# Fitting a helical minibinder to a LEA type 2 family protein

A site that mixes exposed hydrophobic side chains with glycines and arginines poses an awkward chemical problem. A binder has to cover the greasy parts without stranding charges or backbone polar groups away from water. Here such a site, spread over helix, strand and loop, belonged to a LEA type 2 family protein from a Gemmatimonadales bacterium.

Target sequence, possibly one domain of the protein: MKARLALLALPLAATLACSGIPKNFRDPEFQLSQVVVRGVGLTGGTMDLIVNVRNPNDFDLRGTRLQVGFDVENSHVGDIEYKDEFQVRKNDVATLTLPVRFNWSGVGTAVRAAIGYGDIPYKMRGQAIMRTPWGDRSIPFTREGRAPLTRTQSEPGATSLPPSPSR

Starting binder, with 73 residues and three helices: SEAFEYMYRDMKYLYNLVTAALRKKKRGEPMTDEERAQLEIYEGMSEEQQQAFIDTYPGLKELMEEHRRAAQQ

In silico complex, binder last:
């Protein structure tokens, strides 16, 4: 391979370099592992989407921007823009926490039911800007499935609700 | 599920608290500090937000009853 550079075929090598990302590039996979309800109040509530990002490539990826739309049973729950950088090492998984605020006026009865029954039939669609060793790549994704719903006892976000006294 | 039970309880508590506060305000009755605080938040919400909140607890209750009936068949 390096012996081919002895021919000084600079224009051809420049052409290959301009193609950028390797043709064997595999898009990272985004999967919702669970939804954590942080709290509910008069206007709505907050939840965290726990998202696993799997890098099937033999090189590191760095996400510089992530936009996600989140639906439950065809009802739009909310949109998230995650502006922090995150890294997914080669052949590894990173876990992201994507906070979503929702309003009761913005969600349908199906969403309320799904939250209530423990498993969420979701559709997650979005776009990630991933930095590779050869340049940035915009990666659209769509993921459907079911994810477990859990709840925390304490919530800093959407609450005016005191702890339940019935416990 | 456990998450649902907590959310249902919290929504029931908030619904009962706000409706009691609204009734006490109409009648000129004293209310607790918590009732006053939650009523202040409620009254600051738009009409659409208020209606969505008022409908949320009864909607959750109705849906729970439907699922219980379906599970018994």
């Amino acid at each position: 391979m390096k012996a081919r550079l002895a021919l000084l075929a600079l224009p051809l090598a420049a052409t290959l370099a301009c193609s950028g990302i390797p043709k064997n590039f595999r898009d990272p996979e985004f999967q919702l592992s669970q939804v954590v309800v942080r709290g509910v109040g008069l206007t709505g509530g907050t939840m965290d989407l726990i998202v696993n990002v799997r890098n099937p490539n033999d090189f590191d990826l760095r996400g510089t921007r992530l936009q996600v739309g989140f639906d439950v049973e065809n009802s739009h729950v909310g949109d998230i823009e995650y502006k922090d950088e995150f890294q997914v090492r080669k052949n590894d998984v990173a876990t992201l926490t994507l906070p979503v605020r929702f309003n009761w006026s913005g969600v349908g009865t199906a969403v309320r039911a799904a939250i209530g029954y423990g498993d969420i039939p979701y559709k997650m669609r979005g776009q990630a800007i991933m930095r590779t060793p050869w340049g940035d790549r915009s990666i659209p994704f769509t993921r459907e499935g079911r994810a477990p719903l859990t709840r925390t006892q304490s919530e800093p976000g959407a609450t005016s609700l005191p702890p339940s006294p019935s416990r | 599920s456990e998450a649902f039970e907590y959310m249902y309880r919290d929504m029931k508590y908030l619904y009962n608290l706000v409706t009691a506060a609204l009734r006490k305000k109409k009648r000129g009755e004293p209310m607790t500090d918590e009732e006053r605080a939650q009523l202040e938040i409620y009254e600051g919400m738009s009409e659409e937000q208020q209606q969505a909140f008022i409908d949320t607890y009864p909607g959750l209750k109705e849906l729970m009853e439907e699922h219980r009936r379906a599970a018994q068949q």

All structures and all effects on binding were inferred from computation, and none was measured. Each mutant was made from the best design so far and compared with it.

## M45H

M45H greatly weakened the predicted association and was dropped. Met45, in the binder's loop between helices 2 and 3, had rested against target Leu42 and Thr43. The mutant could not be placed reliably on the target. A rigid, polar imidazole was probably a poor substitute for a flexible, nonpolar chain.

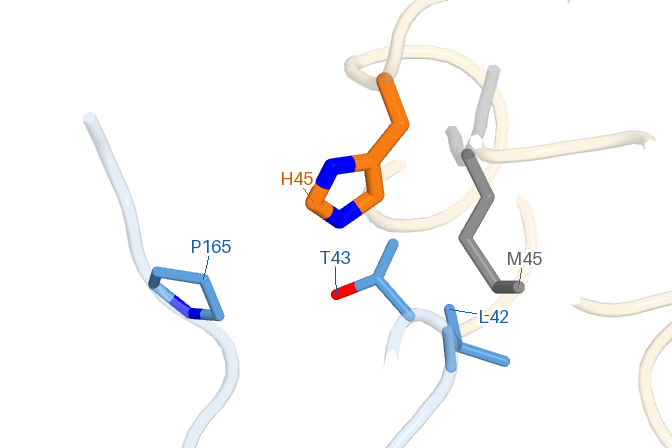
M45H near target Leu42, Thr43 and Pro165, with the old side chain gray, the new one orange and target residues blue. Here and below, any dashes link polar atoms that lie close in one sampled model; some don't hold up in repeat predictions, and the text doesn't count them.

## I41T/G59F

I41T/G59F strongly favored predicted binding and became the best design so far. Binder Thr41 touched target Leu42 as isoleucine had. In helix 3, Gly59 had made no lasting contact, whereas Phe59 lay against target Thr109, Arg112 and Ala113. The binder shifted, and its Asp10 lost a salt bridge to target Arg151. The surface covered by the new ring was the likelier source of the gain, though neither change was tested alone.

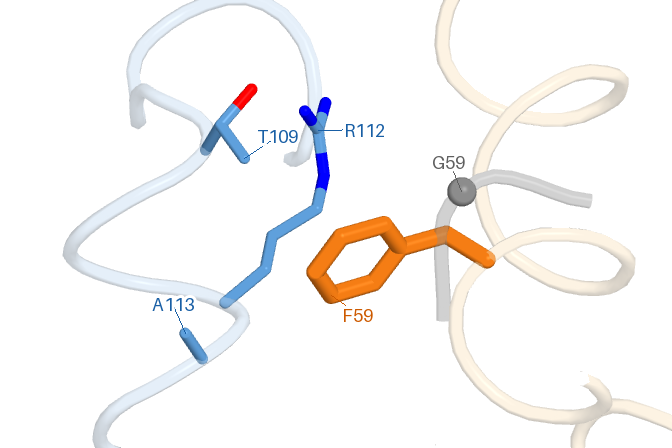
G59F beside target Thr109, Arg112 and Ala113.

## T56I

With T56I, predicted binding held steady, and the change was not kept. Binder Thr56 had packed against target Trp104 and hydrogen-bonded to Arg112. Isoleucine preserved only the packing. Either that bond was worth little, or a new one from binder Tyr6 to the backbone of target Arg38 compensated.

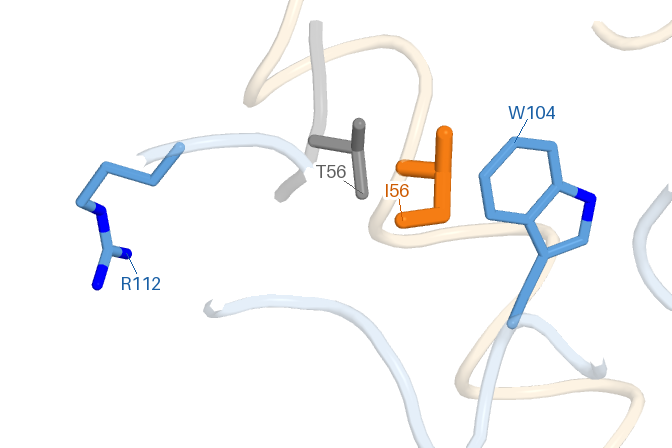
T56I beside target Trp104 and Arg112.

## Q49E/F59D

Q49E/F59D produced a loss in predicted binding and was discarded. Binder residue 49 only grazed the target in either form. Asp59 formed a salt bridge with target Arg112, but the ring's broad packing disappeared, and binder Leu63 left target Gly116 and Tyr117. An ion pair apparently could not repay the lost nonpolar contact.

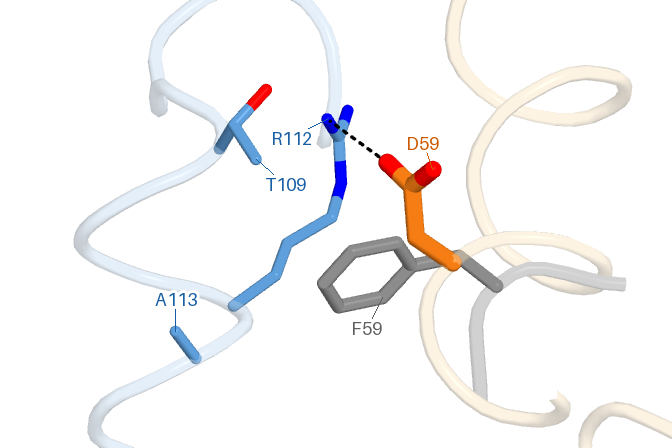
F59D with target Thr109, Arg112 and Ala113.

## S1A

S1A did not appreciably alter the modelled association and was not adopted. The binder's terminal serine had just brushed target Gly118, and alanine made no stable contact, so there was probably little to lose.

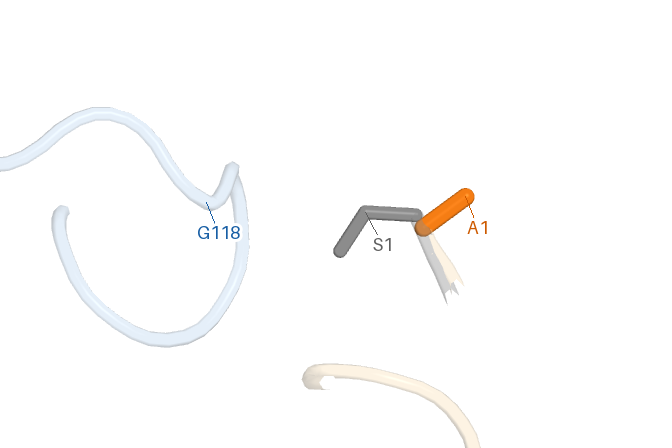
S1A near target Gly118.

## M45T

M45T disfavored predicted binding, so methionine stayed. Binder Thr45 still reached target Thr43 but no longer Leu42, which also lost its contact with binder Leu14. Methionine's length seemed to matter for covering this target leucine.

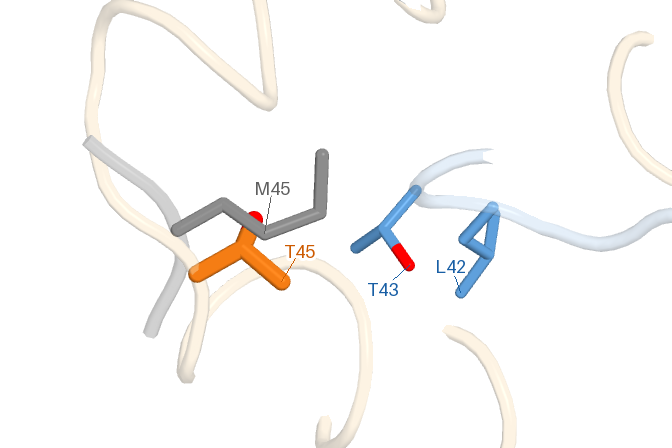
M45T beside target Leu42 and Thr43.

## A52G

After A52G, computed binding stayed about level, and alanine was retained. Binder Ala52 had sat against target Trp104 and Ser105, while glycine only skimmed them and Arg112. The methyl group apparently contributed little despite lying in the interface.

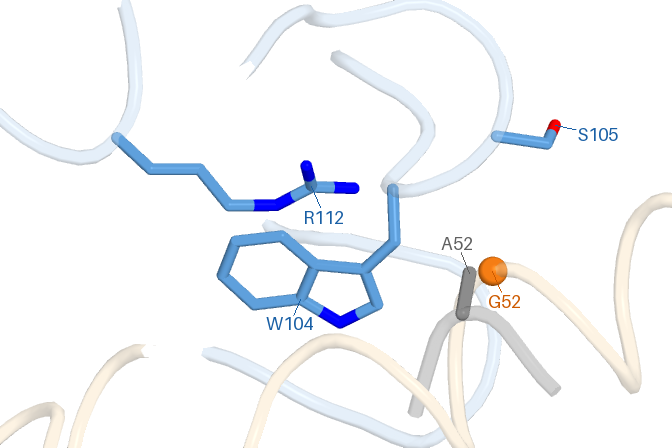
A52G with target Trp104, Ser105 and Arg112.

## V18M/M45Y

V18M/M45Y caused a large loss in predicted binding and was rejected. Binder Val18 had lightly touched target Leu42, with Met45 against both Leu42 and Thr43. No dependable arrangement emerged for the mutant. Enlarging both side chains may have disturbed the fit around that leucine, but their effects could not be separated.

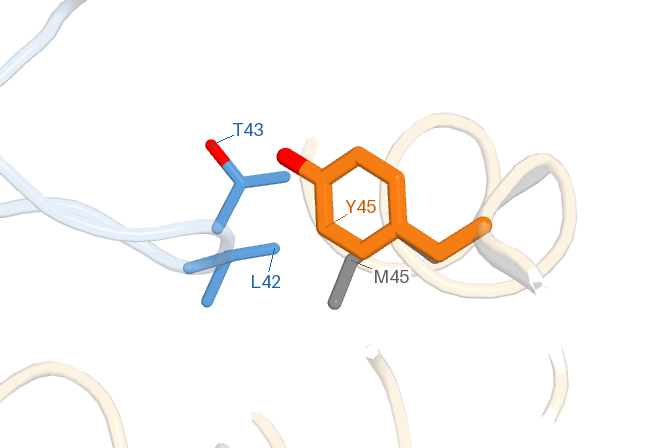
M45Y laid onto the earlier design's pose, beside target Leu42 and Thr43.

## F4H/M7F/D10L/V18D

F4H/M7F/D10L/V18D sharply weakened the predicted association and was set aside. In binder helix 1, Phe4 had contacted target Gly116, and Met7 had nestled among target Val37, Val40 and Ile115. Binder Asp10 and Val18 had made only glancing contacts. The mutant's placement was too uncertain to interpret, though a stiff ring at position 7 and a charge near target Leu42 were both plausible liabilities.

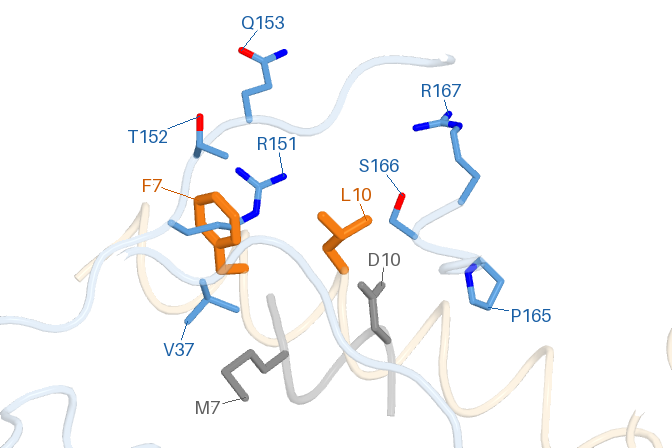
M7F and D10L laid onto the earlier design's pose, with target residues including Val37, Arg151 and Pro165.

## L60F

L60F favored predicted binding and was carried forward. Binder Leu60 had lacked a persistent contact in the preceding design, but Phe60 reached target Trp104 and Arg112. Binder Ala3 also gained contact with target Arg151, and binder His67 hydrogen-bonded to the backbone of target Gly116. This change stood alone, so the credit was clear. The larger ring probably filled space that leucine could not.

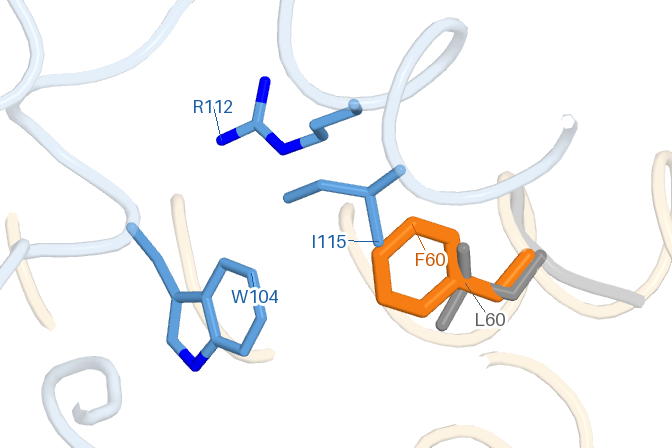
L60F among target Trp104, Arg112 and Ile115.

## E2D/F4Q

With E2D/F4Q, predicted binding deteriorated, and neither change was kept. Shortening binder Glu2 removed a faint contact with target Arg151. Binder Phe4 had covered target Ile115 and Gly116, whereas Gln4 lay against target Tyr117 and Gly118 and hydrogen-bonded to the Tyr117 backbone. Because such a bond largely replaces one with water, it may have been poor compensation for the ring.

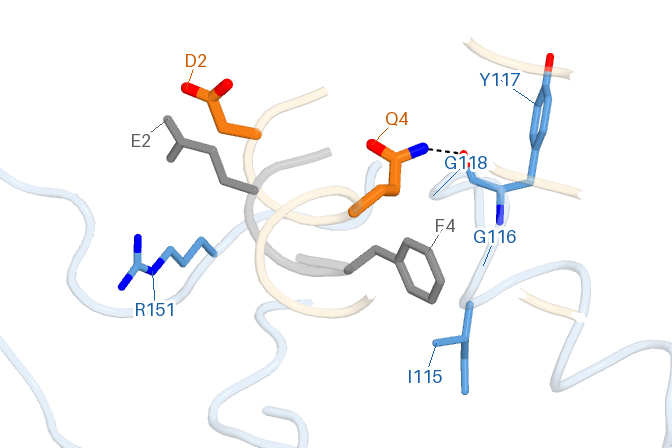
F4Q and E2D with target Ile115, Gly116, Tyr117, Gly118 and Arg151.

## V18F/F53Q

V18F/F53Q produced a steep loss in computed binding and was abandoned. Binder Val18 and Phe53 had both pressed against target Leu42, and the mutant had no trustworthy placement. Crowding at position 18, lost hydrophobic surface at 53, or both could have been responsible.

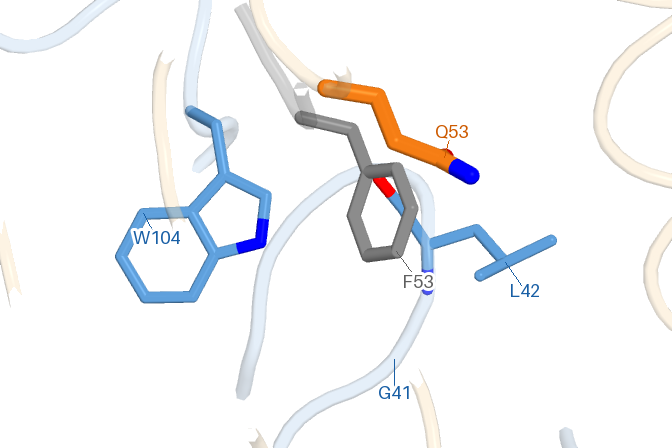
F53Q laid onto the earlier design's pose, near target Gly41, Leu42 and Trp104.

## A20T

A20T left the predicted association essentially unaltered and was not retained. Neither alanine nor threonine engaged the target from this position in binder helix 1, consistent with a site outside the interface.

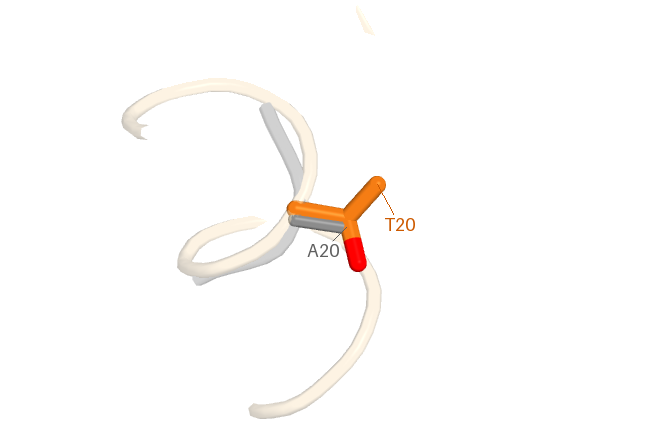
A20T, with no target residue close enough to be drawn.

## D10E/D33E/P58F/H67Y

D10E/D33E/P58F/H67Y favored modelled binding, and all four changes entered the best design so far. Binder Glu10 packed against target Val40, which the shorter aspartate had scarcely reached. Binder Tyr67 kept histidine's hydrogen bond to the backbone of target Gly116, and leaned on Gly116 and Pro165 instead of Tyr117. Binder residues 33 and 58 had no consistent target contact before or after.

Elsewhere, binder Tyr6, Met7 and Gln38 gained contacts with target Val37, Trp104 and Leu42, respectively, while binder Met11 and Glu48 lost some packing. Positions 10 and 67 were the plausible contributors, but neither was isolated.

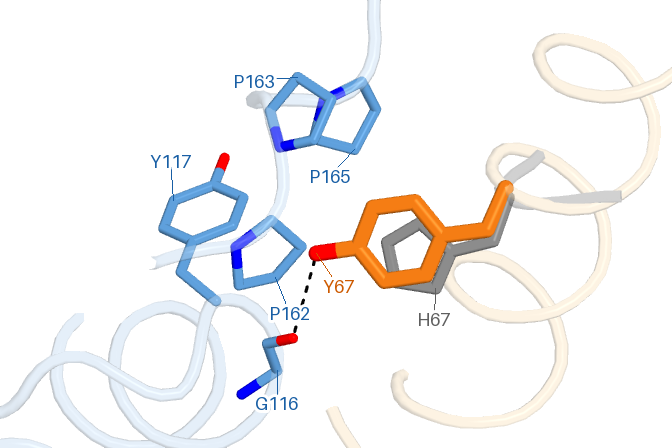
H67Y with the old binder laid onto the new pose, near target residues including Gly116, Tyr117 and Pro165.

## E10K/Q49E/F59L/F60L

With E10K/Q49E/F59L/F60L, predicted binding declined, and the mutant was dropped. Binder Lys10 still touched target Val40, and binder residue 49 stayed uninvolved. The phenylalanines had together spanned target Trp104, Thr109, Arg112, Ala113 and Ile115, but the leucines settled by Gly108 and Val111. The binder shifted, pulling its Phe4 and Met7 off target Ile115. This suggested that the rings supplied a useful size and shape beyond simple hydrophobicity.

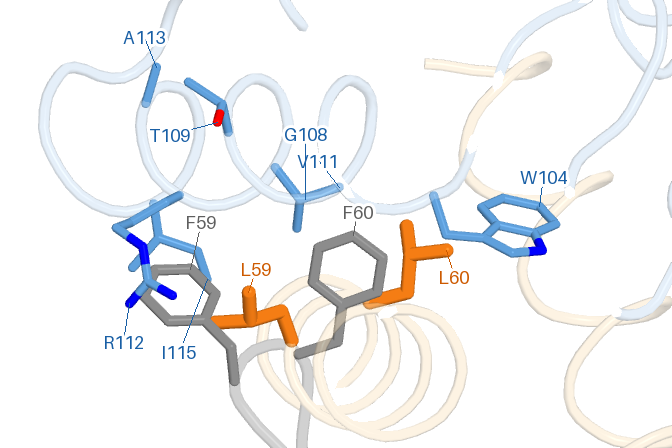
F59L and F60L with target residues including Trp104, Gly108, Val111 and Arg112.

## M11I/V18L/M45Y/L63Y

M11I/V18L/M45Y/L63Y brought a large loss in predicted binding and was rejected. Binder Ile11 still met target Trp104, and binder Tyr45 still met target Leu42 and Thr43. Binder Tyr63 added hydrogen bonds to the backbone of target Gly116 and Tyr117, while binder Tyr67 lost its own. Target Leu42 was only grazed by binder Leu18 and lost contact with binder Gln38. Looser packing there may have mattered, but the contacts did not fully explain so large a loss.

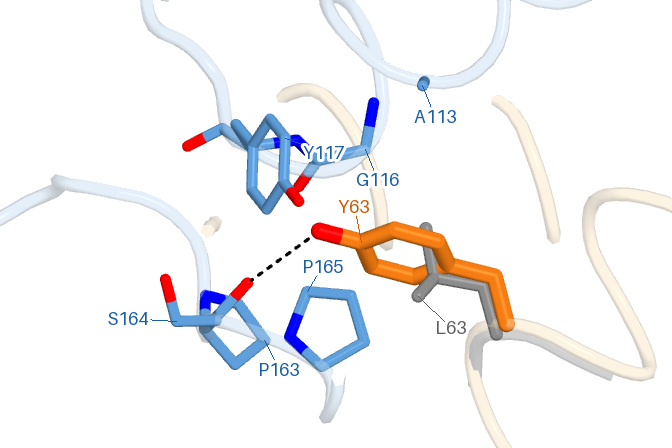
L63Y near target residues including Ala113, Gly116, Tyr117 and Pro165.

## E2Q/Y6F/E10M/Q38L

E2Q/Y6F/E10M/Q38L did not noticeably alter the computed association and was not adopted. Each new side chain kept its predecessor's partners. Binder Gln2 brushed target Arg151, Phe6 met target Val37 and Arg151, Met10 met target Val40, and Leu38 met target Leu42. These contacts apparently depended little on the original polar groups.

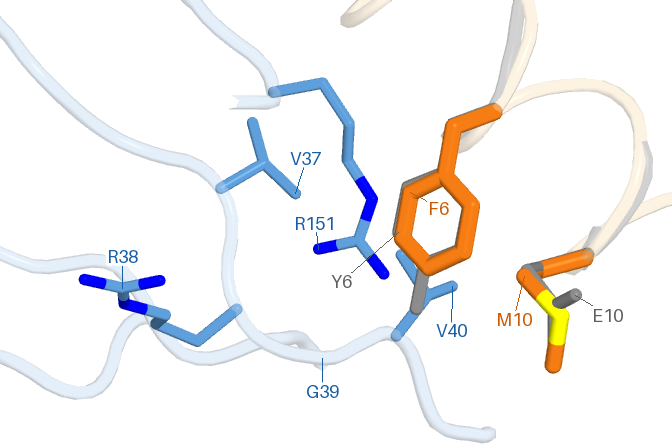
Y6F and E10M with target Val37, Arg38, Gly39, Val40 and Arg151.

## E10K/A52T/T56I/Y67E

E10K/A52T/T56I/Y67E disfavored predicted binding and was discarded. Binder Lys10 stayed on target Val40. Binder Thr52 and Ile56 both held on to target Trp104 but let go of Ser105 and Arg112, respectively. Binder Glu67 lost all of tyrosine's contacts. Since T56I alone had been neutral in an earlier design, Y67E was a reasonable suspect, although E10K and A52T could not be cleared.

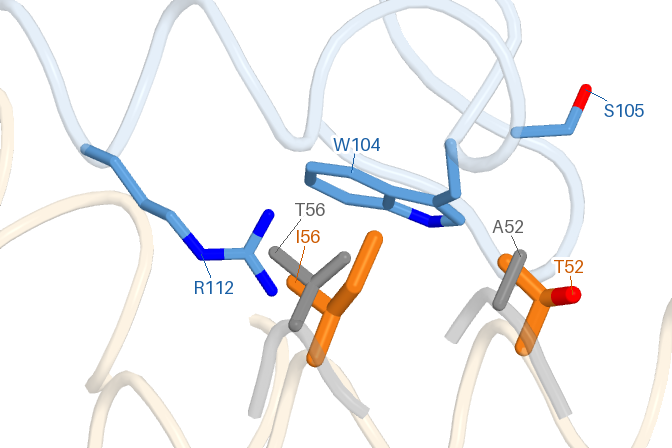
A52T and T56I beside target Trp104, Ser105 and Arg112.

## F59Y

With F59Y, predicted binding held steady, and phenylalanine stayed. Binder Tyr59 still covered target Arg112 and Ala113, though no longer Thr109. The shared aromatic ring seemed to be what counted, with the hydroxyl offering no net benefit.

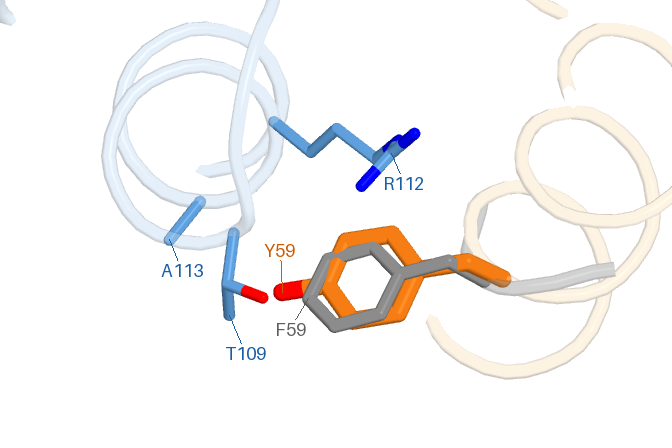
F59Y beside target Thr109, Arg112 and Ala113.

## The resulting design

The best design overall came from the D10E/D33E/P58F/H67Y mutant, which also carried I41T, G59F and L60F. It was predicted to bind far better than the starting design, and its interface was modelled with confidence.

Final sequence: SEAFEYMYREMKYLYNLVTAALRKKKRGEPMTEEERAQLETYEGMSEEQQQAFIDTYFFFKELMEEYRRAAQQ

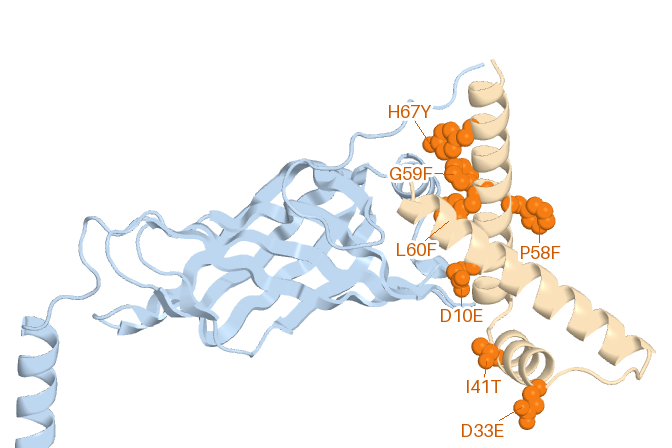
The whole final complex, with the target pale blue, the binder pale orange and side chains that differ from the start as orange spheres.

## What this target wanted from a binder

The predictions favored broad nonpolar packing in three areas. Along the target's helical surface from Trp104 to Ile115, they favored aromatic rings at binder positions 59 and 60, with phenylalanine or tyrosine at 59 and phenylalanine at 60. Even target Arg112 seemed better served by a ring than by an opposite charge at 59.

Around target Leu42, they favored keeping binder Val18, Met45 and Phe53. Flexible, nonpolar Met45 had the most direct support, since histidine and threonine each lowered predicted binding alone, and both mutants containing Tyr45 fared much worse. Positions 18 and 53 were only changed alongside others.

Across target Val37, Val40, Ile115 and Gly116, the favored design used an aromatic Phe4 and a flexible Met7, with binder Tyr67 adding packing and a hydrogen bond to the target backbone. This evidence also came from combined changes.

Binder positions 1, 2, 6, 10, 20, 38, 52 and 56 each tolerated at least one substitution. The predictions argued against trading interface rings for smaller or polar side chains, against remodelling the cluster around target Leu42, and against assuming that a new hydrogen bond or salt bridge would make up for lost packing.